Side-chain swaps in a minibinder against a UPF0033 domain-containing protein

The starting design is an 82-residue minibinder that lays two helices against a UPF0033 domain-containing protein from a Deltaproteobacteria bacterium. All structures and binding effects here are computed; none is measured.

Target: MGLFKAPPTEEQNTMRSWEVQLQDGTKLVVDNRLDCIGDVCPRPQLKLKKSIKGMDSGEVVEVLINHPPSLETLPVLCPEIGARHLETLMEPNLWKLYIRKD

Starting design: DNPDDSIEELKEILLLLPYIIKLLARKAKDNPDAKPRAKKLIKSLFSDLPKSLSGLSDDFDDIFDEFFKKFQKIINEEFSKD

Predicted structure:
Amino acid sequence: MGLFKAPPTEEQNTMRSWEVQLQDGTKLVVDNRLDCIGDVCPRPQLKLKKSIKGMDSGEVVEVLINHPPSLETLPVLCPEIGARHLETLMEPNLWKLYIRKD
Amino acid sequence: DNPDDSIEELKEILLLLPYIIKLLARKAKDNPDAKPRAKKLIKSLFSDLPKSLSGLSDDFDDIFDEFFKKFQKIINEEFSKD
Repeated sequence: MGLFKAPPTEEQNTMRSWEVQLQDGTKLVVDNRLDCIGDVCPRPQLKLKKSIKGMDSGEVVEVLINHPPSLETLPVLCPEIGARHLETLMEPNLWKLYIRKD
Repeated sequence: DNPDDSIEELKEILLLLPYIIKLLARKAKDNPDAKPRAKKLIKSLFSDLPKSLSGLSDDFDDIFDEFFKKFQKIINEEFSKD
């Protein structure tokens, strides 16, 4: 019960990178997590813009959302903020978007 | 501790949302088959705006009404009223 390793929360200042497996079996190193559960547009977009601004080139942020319009509006925003949407993973009650800073 | 952060966040939200709507509208003009989905997304973004602003200020009703009228005009001009 509860044996899976949880990703770090945003409350931890000494956050470490971790790996996730994408749908094609590829492993992706993720450097940041952005919790947008309960947020509606454009708050996830604003949070993503701020997160990308503070990241180094090549770093990846995992974005958690549960508001369906964000699924489409976050990837549309990515080129405008110097980022690239890599993949979206669907879980029972949320989606995880993986976005890399250019 | 800093209420100026809430005001700055409000300004960024009010600048970002119309920009996202214009990006979606542009894509819908380039692909008419995507137009109904883009209209649904834009309406959802706007109807959710009060929730996006919650916790920032109780005085948002007037600001929301003004932005709602401007966004409805943009939607009507970009998509033609059905």

In the binder's first helix, I13, L16, I20, L23 and L24 cover a largely nonpolar patch formed by target P42, Q45, L46, T73 and V76. In the second, L41 rests on target P69 and E72, and L45 on target C41 and T73. Binder E9, E12 and R37 form salt bridges with target R43, K50 and E72, respectively. Each variant is built on the best design so far, called the reference, and compared with it.

1. L16->M replaces a leucine lying against target P42, Q45 and L46. The variant is predicted to outperform the starting design and becomes the reference. M16 keeps those contacts, and binder I20 now reaches target P42. The longer, more flexible methionine may settle into this surface more easily.

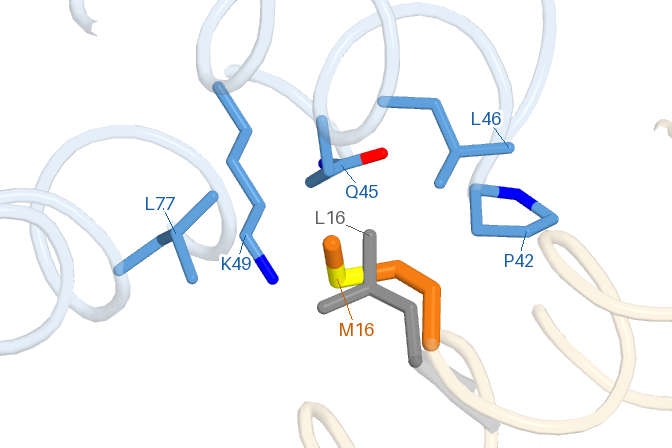
L16->M beside target P42, Q45 and L46, with the old side chain in gray, the new one in orange and target residues in blue. Only one of the repeated predictions is pictured each time, with dashes for its possible hydrogen bonds; the text goes by what most predictions agree on, which may be fewer bonds.

2. E9->R, R37->K and D48->W alter the salt bridges to target R43 and E72 and a hydrogen bond to target H67. Together they sharply reduce predicted binding and are dropped. No reliable bound structure emerges. Placing arginine opposite target R43 probably turns attraction into repulsion, although the bulky tryptophan or shorter lysine could also contribute.

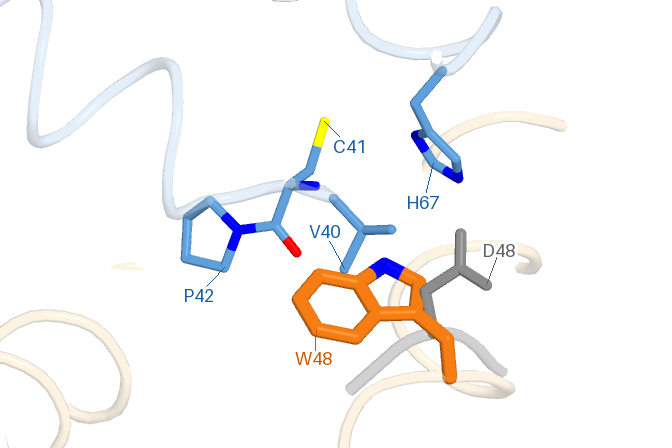
D48->W, overlaid on the reference pose, near target V40, C41 and H67.

3. I13->L, L23->F and L41->V change residues touching, in turn, target P42, target V76, L77 and E80, and target P69 and E72. The variant is modelled to bind far less strongly than the reference, which stands. Its position on the target is uncertain. All three residues remain hydrophobic, so shape is the likely problem, but no single swap can be blamed.

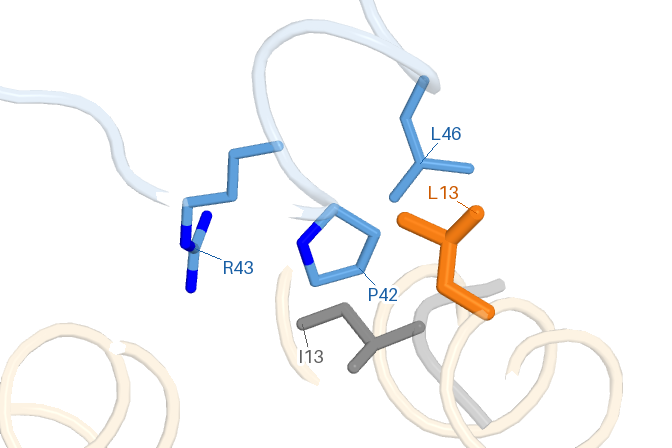
I13->L, overlaid on the reference pose, near target P42, R43 and L46.

4. E9->L replaces the salt-bridge partner of target R43, K27->R a residue grazing target V76, and S52->N one hydrogen-bonded to target R43 and the C41 backbone. The predicted interaction suffers badly, and the swaps are discarded. No dependable placement is found. As in variant 2, binder E9 is lost, which suggests, without proving, that its charge matters.

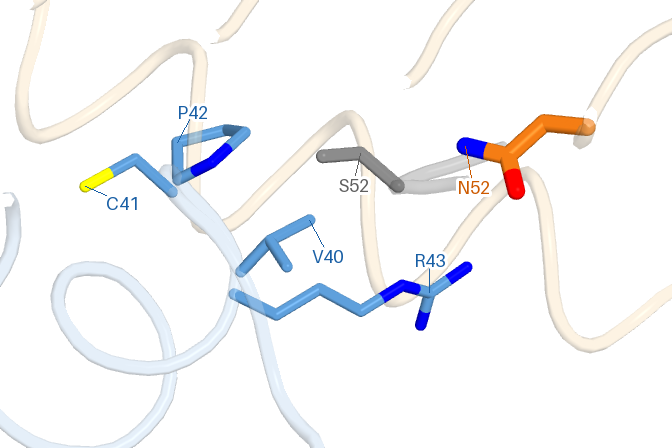
S52->N, overlaid on the reference pose, near target V40, C41 and R43.

5. L41->M changes the leucine resting on target P69 and E72, and L53->V one that only brushes target R43. The prediction is severely impaired binding, so the reference stays. The complex is too uncertain to read contacts from. Methionine may fit this spot less well than leucine, or valine, a poorer helix former, may unsettle the second helix.

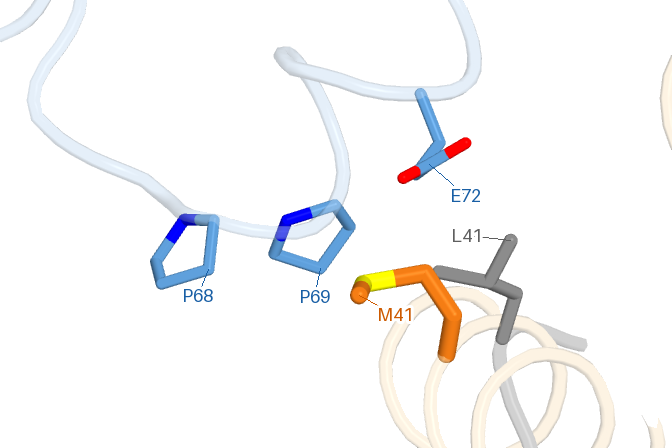
L41->M beside target P68, P69 and E72.

6. M16->Q puts a polar group against target P42, Q45 and L46, while L41->F enlarges the residue on target P69 and E72. Incorporating both is expected to reduce affinity greatly, and neither is kept. The binder has no well-defined bound position. Burying an amide may be costly. Also, smaller, more flexible and larger replacements for binder L41 have now all accompanied steep predicted losses, hinting at a specific fit for leucine.

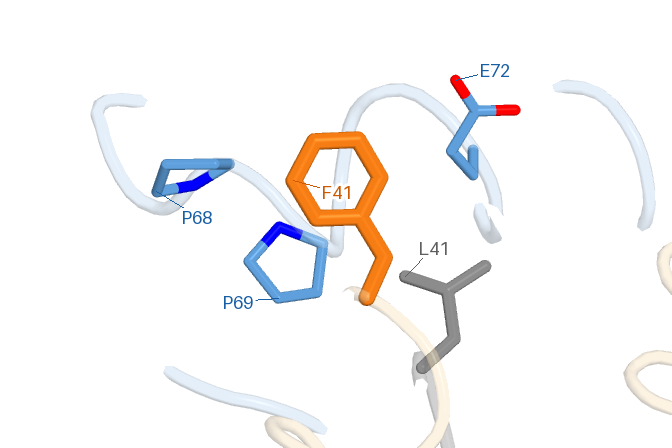
L41->F beside target P68, P69 and E72.

7. I13->L changes a residue on target P42, P18->E one with no steady target contact, and S52->N the hydrogen-bond partner of target C41 and R43. This binder is predicted to outperform the reference and replaces it. L13 spreads across target P42, R43 and L46, while N52 bonds to the C41 backbone and both bonds to and lies against R43. Removing a proline may also steady the first helix. The results for variants 3 and 4 therefore probably stem from their other swaps.

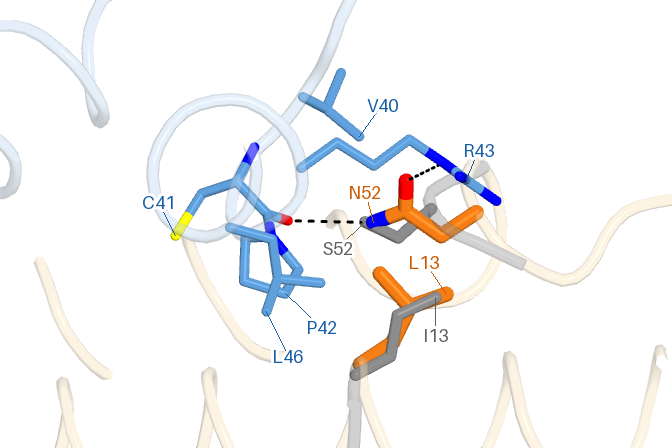
S52->N and I13->L near target C41, P42, R43 and L46.

8. Y19->L replaces a tyrosine that lies against target L77 and E80 and hydrogen-bonds to the latter; A25->Q changes a residue without steady target contact. The pair leaves predicted binding about the same and is not adopted. L19 only skims target L77, and Q25 makes no lasting contact. The tyrosine's hydrogen bond appears dispensable.

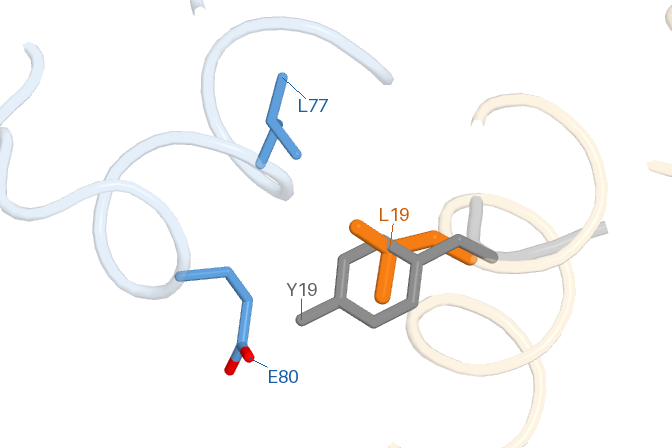
Y19->L beside target L77 and E80.

9. L17->F enlarges a residue on target P42, and Y19->L again replaces the tyrosine on target L77 and E80. The variant is modelled to bind more strongly than the reference, and both swaps are carried forward. F17 stays on target P42, binder I20 reaches target L77, and binder K27 forms a salt bridge with target E72. Comparison with variant 8 points to F17, whose ring may stack well on the proline, although it is never tested alone.

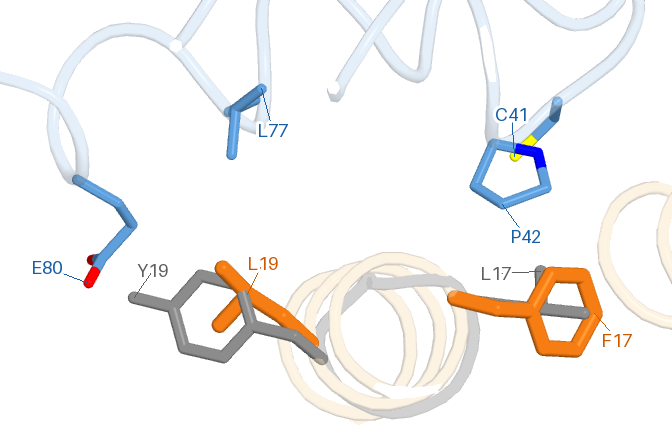
L17->F and Y19->L near target C41, P42, L77 and E80.

10. D1->N and K22->R change residues with no steady target contact, and L23->S shrinks one covering target V76, L77 and E80. The predicted interaction benefits, making this the reference. S23 touches only target V76, while binder L19 now settles against target L77 and E80. Serine may make room for that shift, and the less negative N-terminus could also play a part.

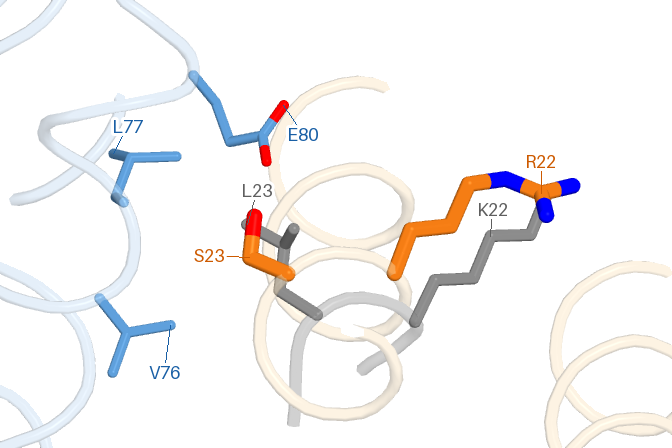
L23->S and K22->R near target V76, L77 and E80.

11. I20->V trims a residue touching target P42, Q45 and T73, while D5->I and G55->N alter positions without steady contacts. Binding is computed to be severely impaired, and the variant is set aside. No trustworthy complex is obtained, so contacts cannot explain the result. Losing a flexible loop glycine or a charge near the helix start might disturb the binder's own fold.

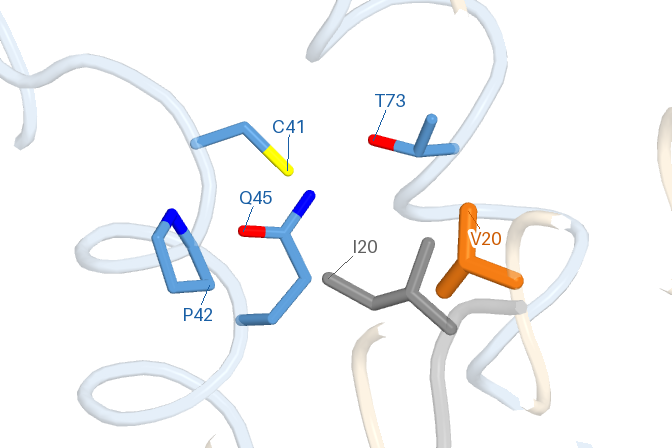
I20->V beside target P42, Q45 and T73.

12. L24->V shortens a residue resting on target V76, and L56->F enlarges a loop residue grazing target R43. Incorporating them is expected to reduce affinity, so the reference remains. V24 makes only glancing contact with target T73 and V76, F56 has no steady contact, and binder L13 loses target L46. Despite some new contacts from the second helix, valine may be too short to anchor the first.

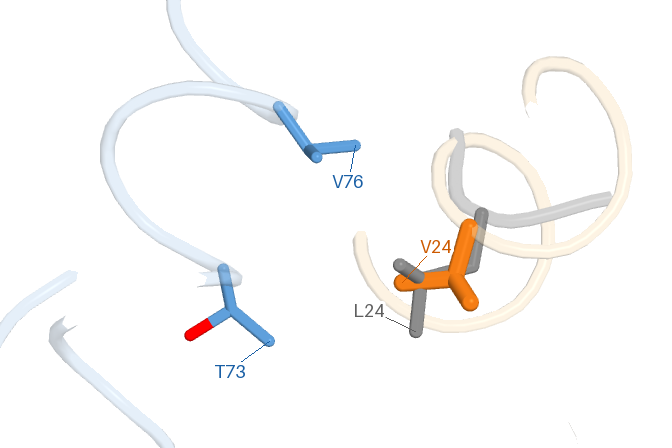
L24->V beside target T73 and V76.

13. L13->W replaces the leucine spanning target P42, R43 and L46. This binder is predicted to underperform the reference by a wide margin and is dropped. W13 touches only target P42, and binder F17, L45 and N52 lose target C41, P69 and V40, respectively. The indole ring seems too large for the site and probably displaces both helices.

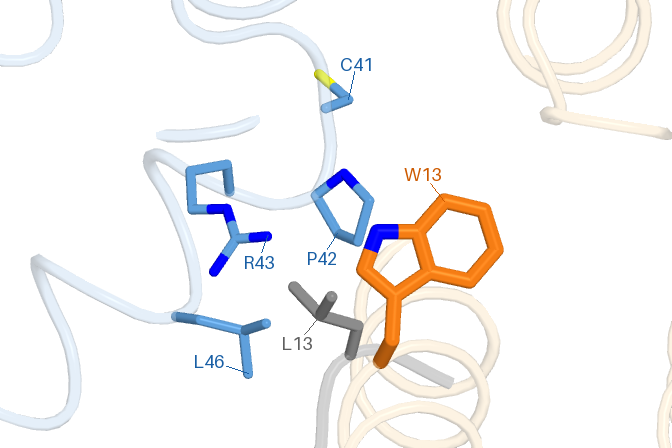
L13->W beside target P42, R43 and L46.

14. L13->A, F17->D and I20->D replace three hydrophobic residues that together cover target C41, P42, R43, Q45, L46 and T73. They sharply reduce predicted binding and are not retained. No convincing bound arrangement remains. Alanine likely leaves a gap, while the aspartates would bring poorly compensated charges onto a largely nonpolar patch.

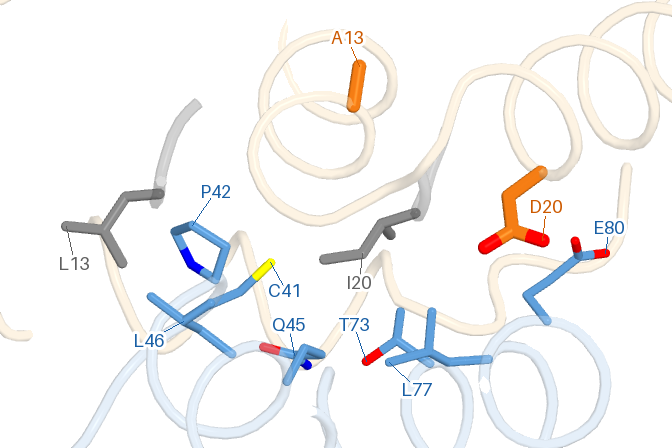
I20->D and L13->A, overlaid on the reference pose, near target P42, Q45, L46 and T73.

15. I20->V again trims the residue on target P42, Q45 and T73, now with F46->M and S57->A, neither at a position in steady contact. The variant is modelled to bind more strongly than the reference and takes its place. V20 keeps target Q45 and T73 but releases P42, and binder L24 gains target E72. These small changes do not clearly explain the gain. Valine is apparently tolerated, which shifts suspicion in variant 11 toward D5->I or G55->N.

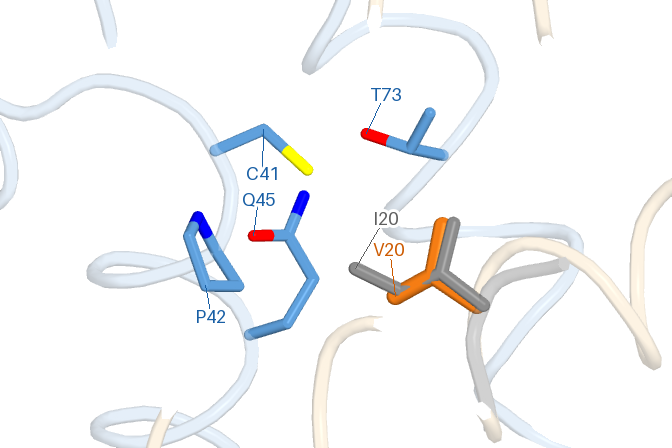
I20->V near target C41, P42, Q45 and T73.

16. M16->F replaces a residue now spanning target P42, Q45, L46, K49 and L77, K27->Y one on target V76, and L45->V one on target C41. The predicted interaction suffers, and the reference is kept. Y27 and V45 retain their partners, but F16 loses target P42, binder L13 loses target L46, and binder V20 loses target T73. A rigid ring at position 16 may shift the helix, with new contacts elsewhere failing to compensate, though the swaps cannot be separated.

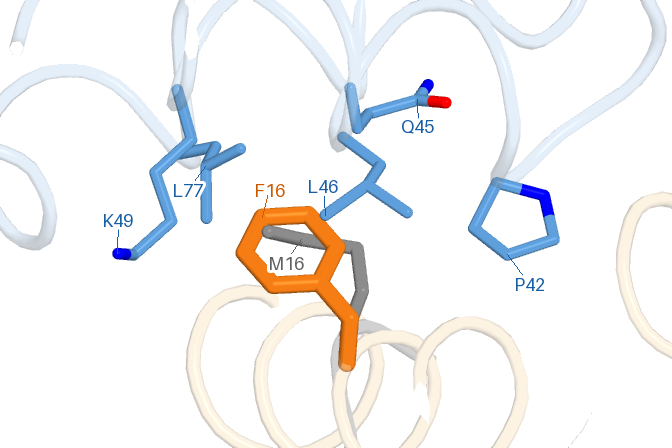
M16->F beside target P42, Q45, L46, K49 and L77.

17. N2->S changes a residue at the start of the first helix with no steady target contact. Computed binding is essentially unaltered, and the swap is not adopted. S2 likewise makes no lasting contact, as might be expected of a small polar exchange away from the interface.

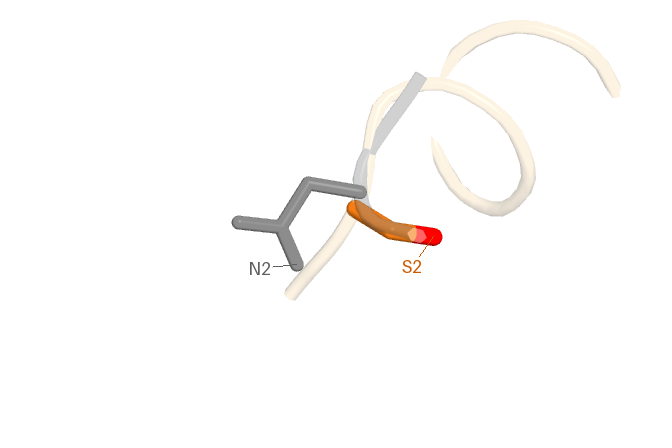
N2->S, with no target residue close enough to be drawn.

The best design is variant 15, which has a confidently modelled interface and is predicted to bind far better than the starting design. It carries D1->N, I13->L, L16->M, L17->F, P18->E, Y19->L, I20->V, K22->R, L23->S, F46->M, S52->N and S57->A.

Final design: NNPDDSIEELKELLLMFELVIRSLARKAKDNPDAKPRAKKLIKSLMSDLPKNLSGLADDFDDIFDEFFKKFQKIINEEFSKD

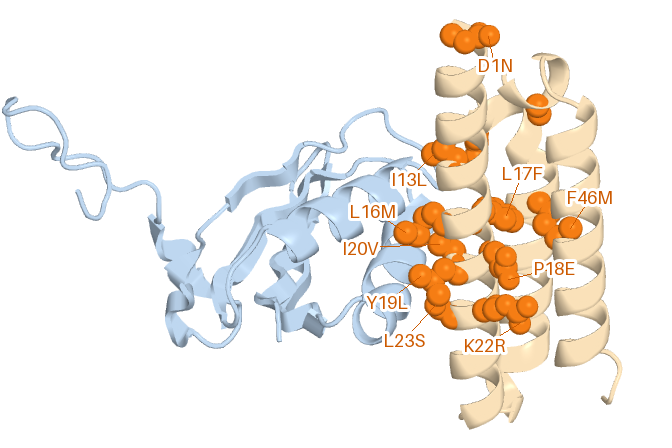
The final complex, with the target in pale blue, the binder in pale orange and side chains that differ from the start as orange spheres.

Against this target, the predictions favor a closely fitted hydrophobic stripe along the binder's first helix. It consists of leucine at 13 over target P42, R43 and L46, flexible methionine at 16 reaching from target P42 to L77, phenylalanine at 17 on target C41 and P42, a compact branched residue at 20 on target Q45 and T73, and leucine at 24 on target E72 and V76. Beside it, leucine suffices at 19 and serine at 23. On the second helix, they favor leucines at 41 and 45, against target E72 and C41, and asparagine at 52 bonded to the target C41 backbone. Complementary charges line the rim, where binder E9, E12, R26 and R37 pair with target R43, K50, E80 and E72.

The clearest thing to avoid is a residue as bulky as tryptophan at binder position 13. On the weaker evidence of combined swaps, the predictions also disfavor polar or charged groups at 16, 17 and 20, a ring at 16, shortening L24 or L45, and replacing E9 or L41.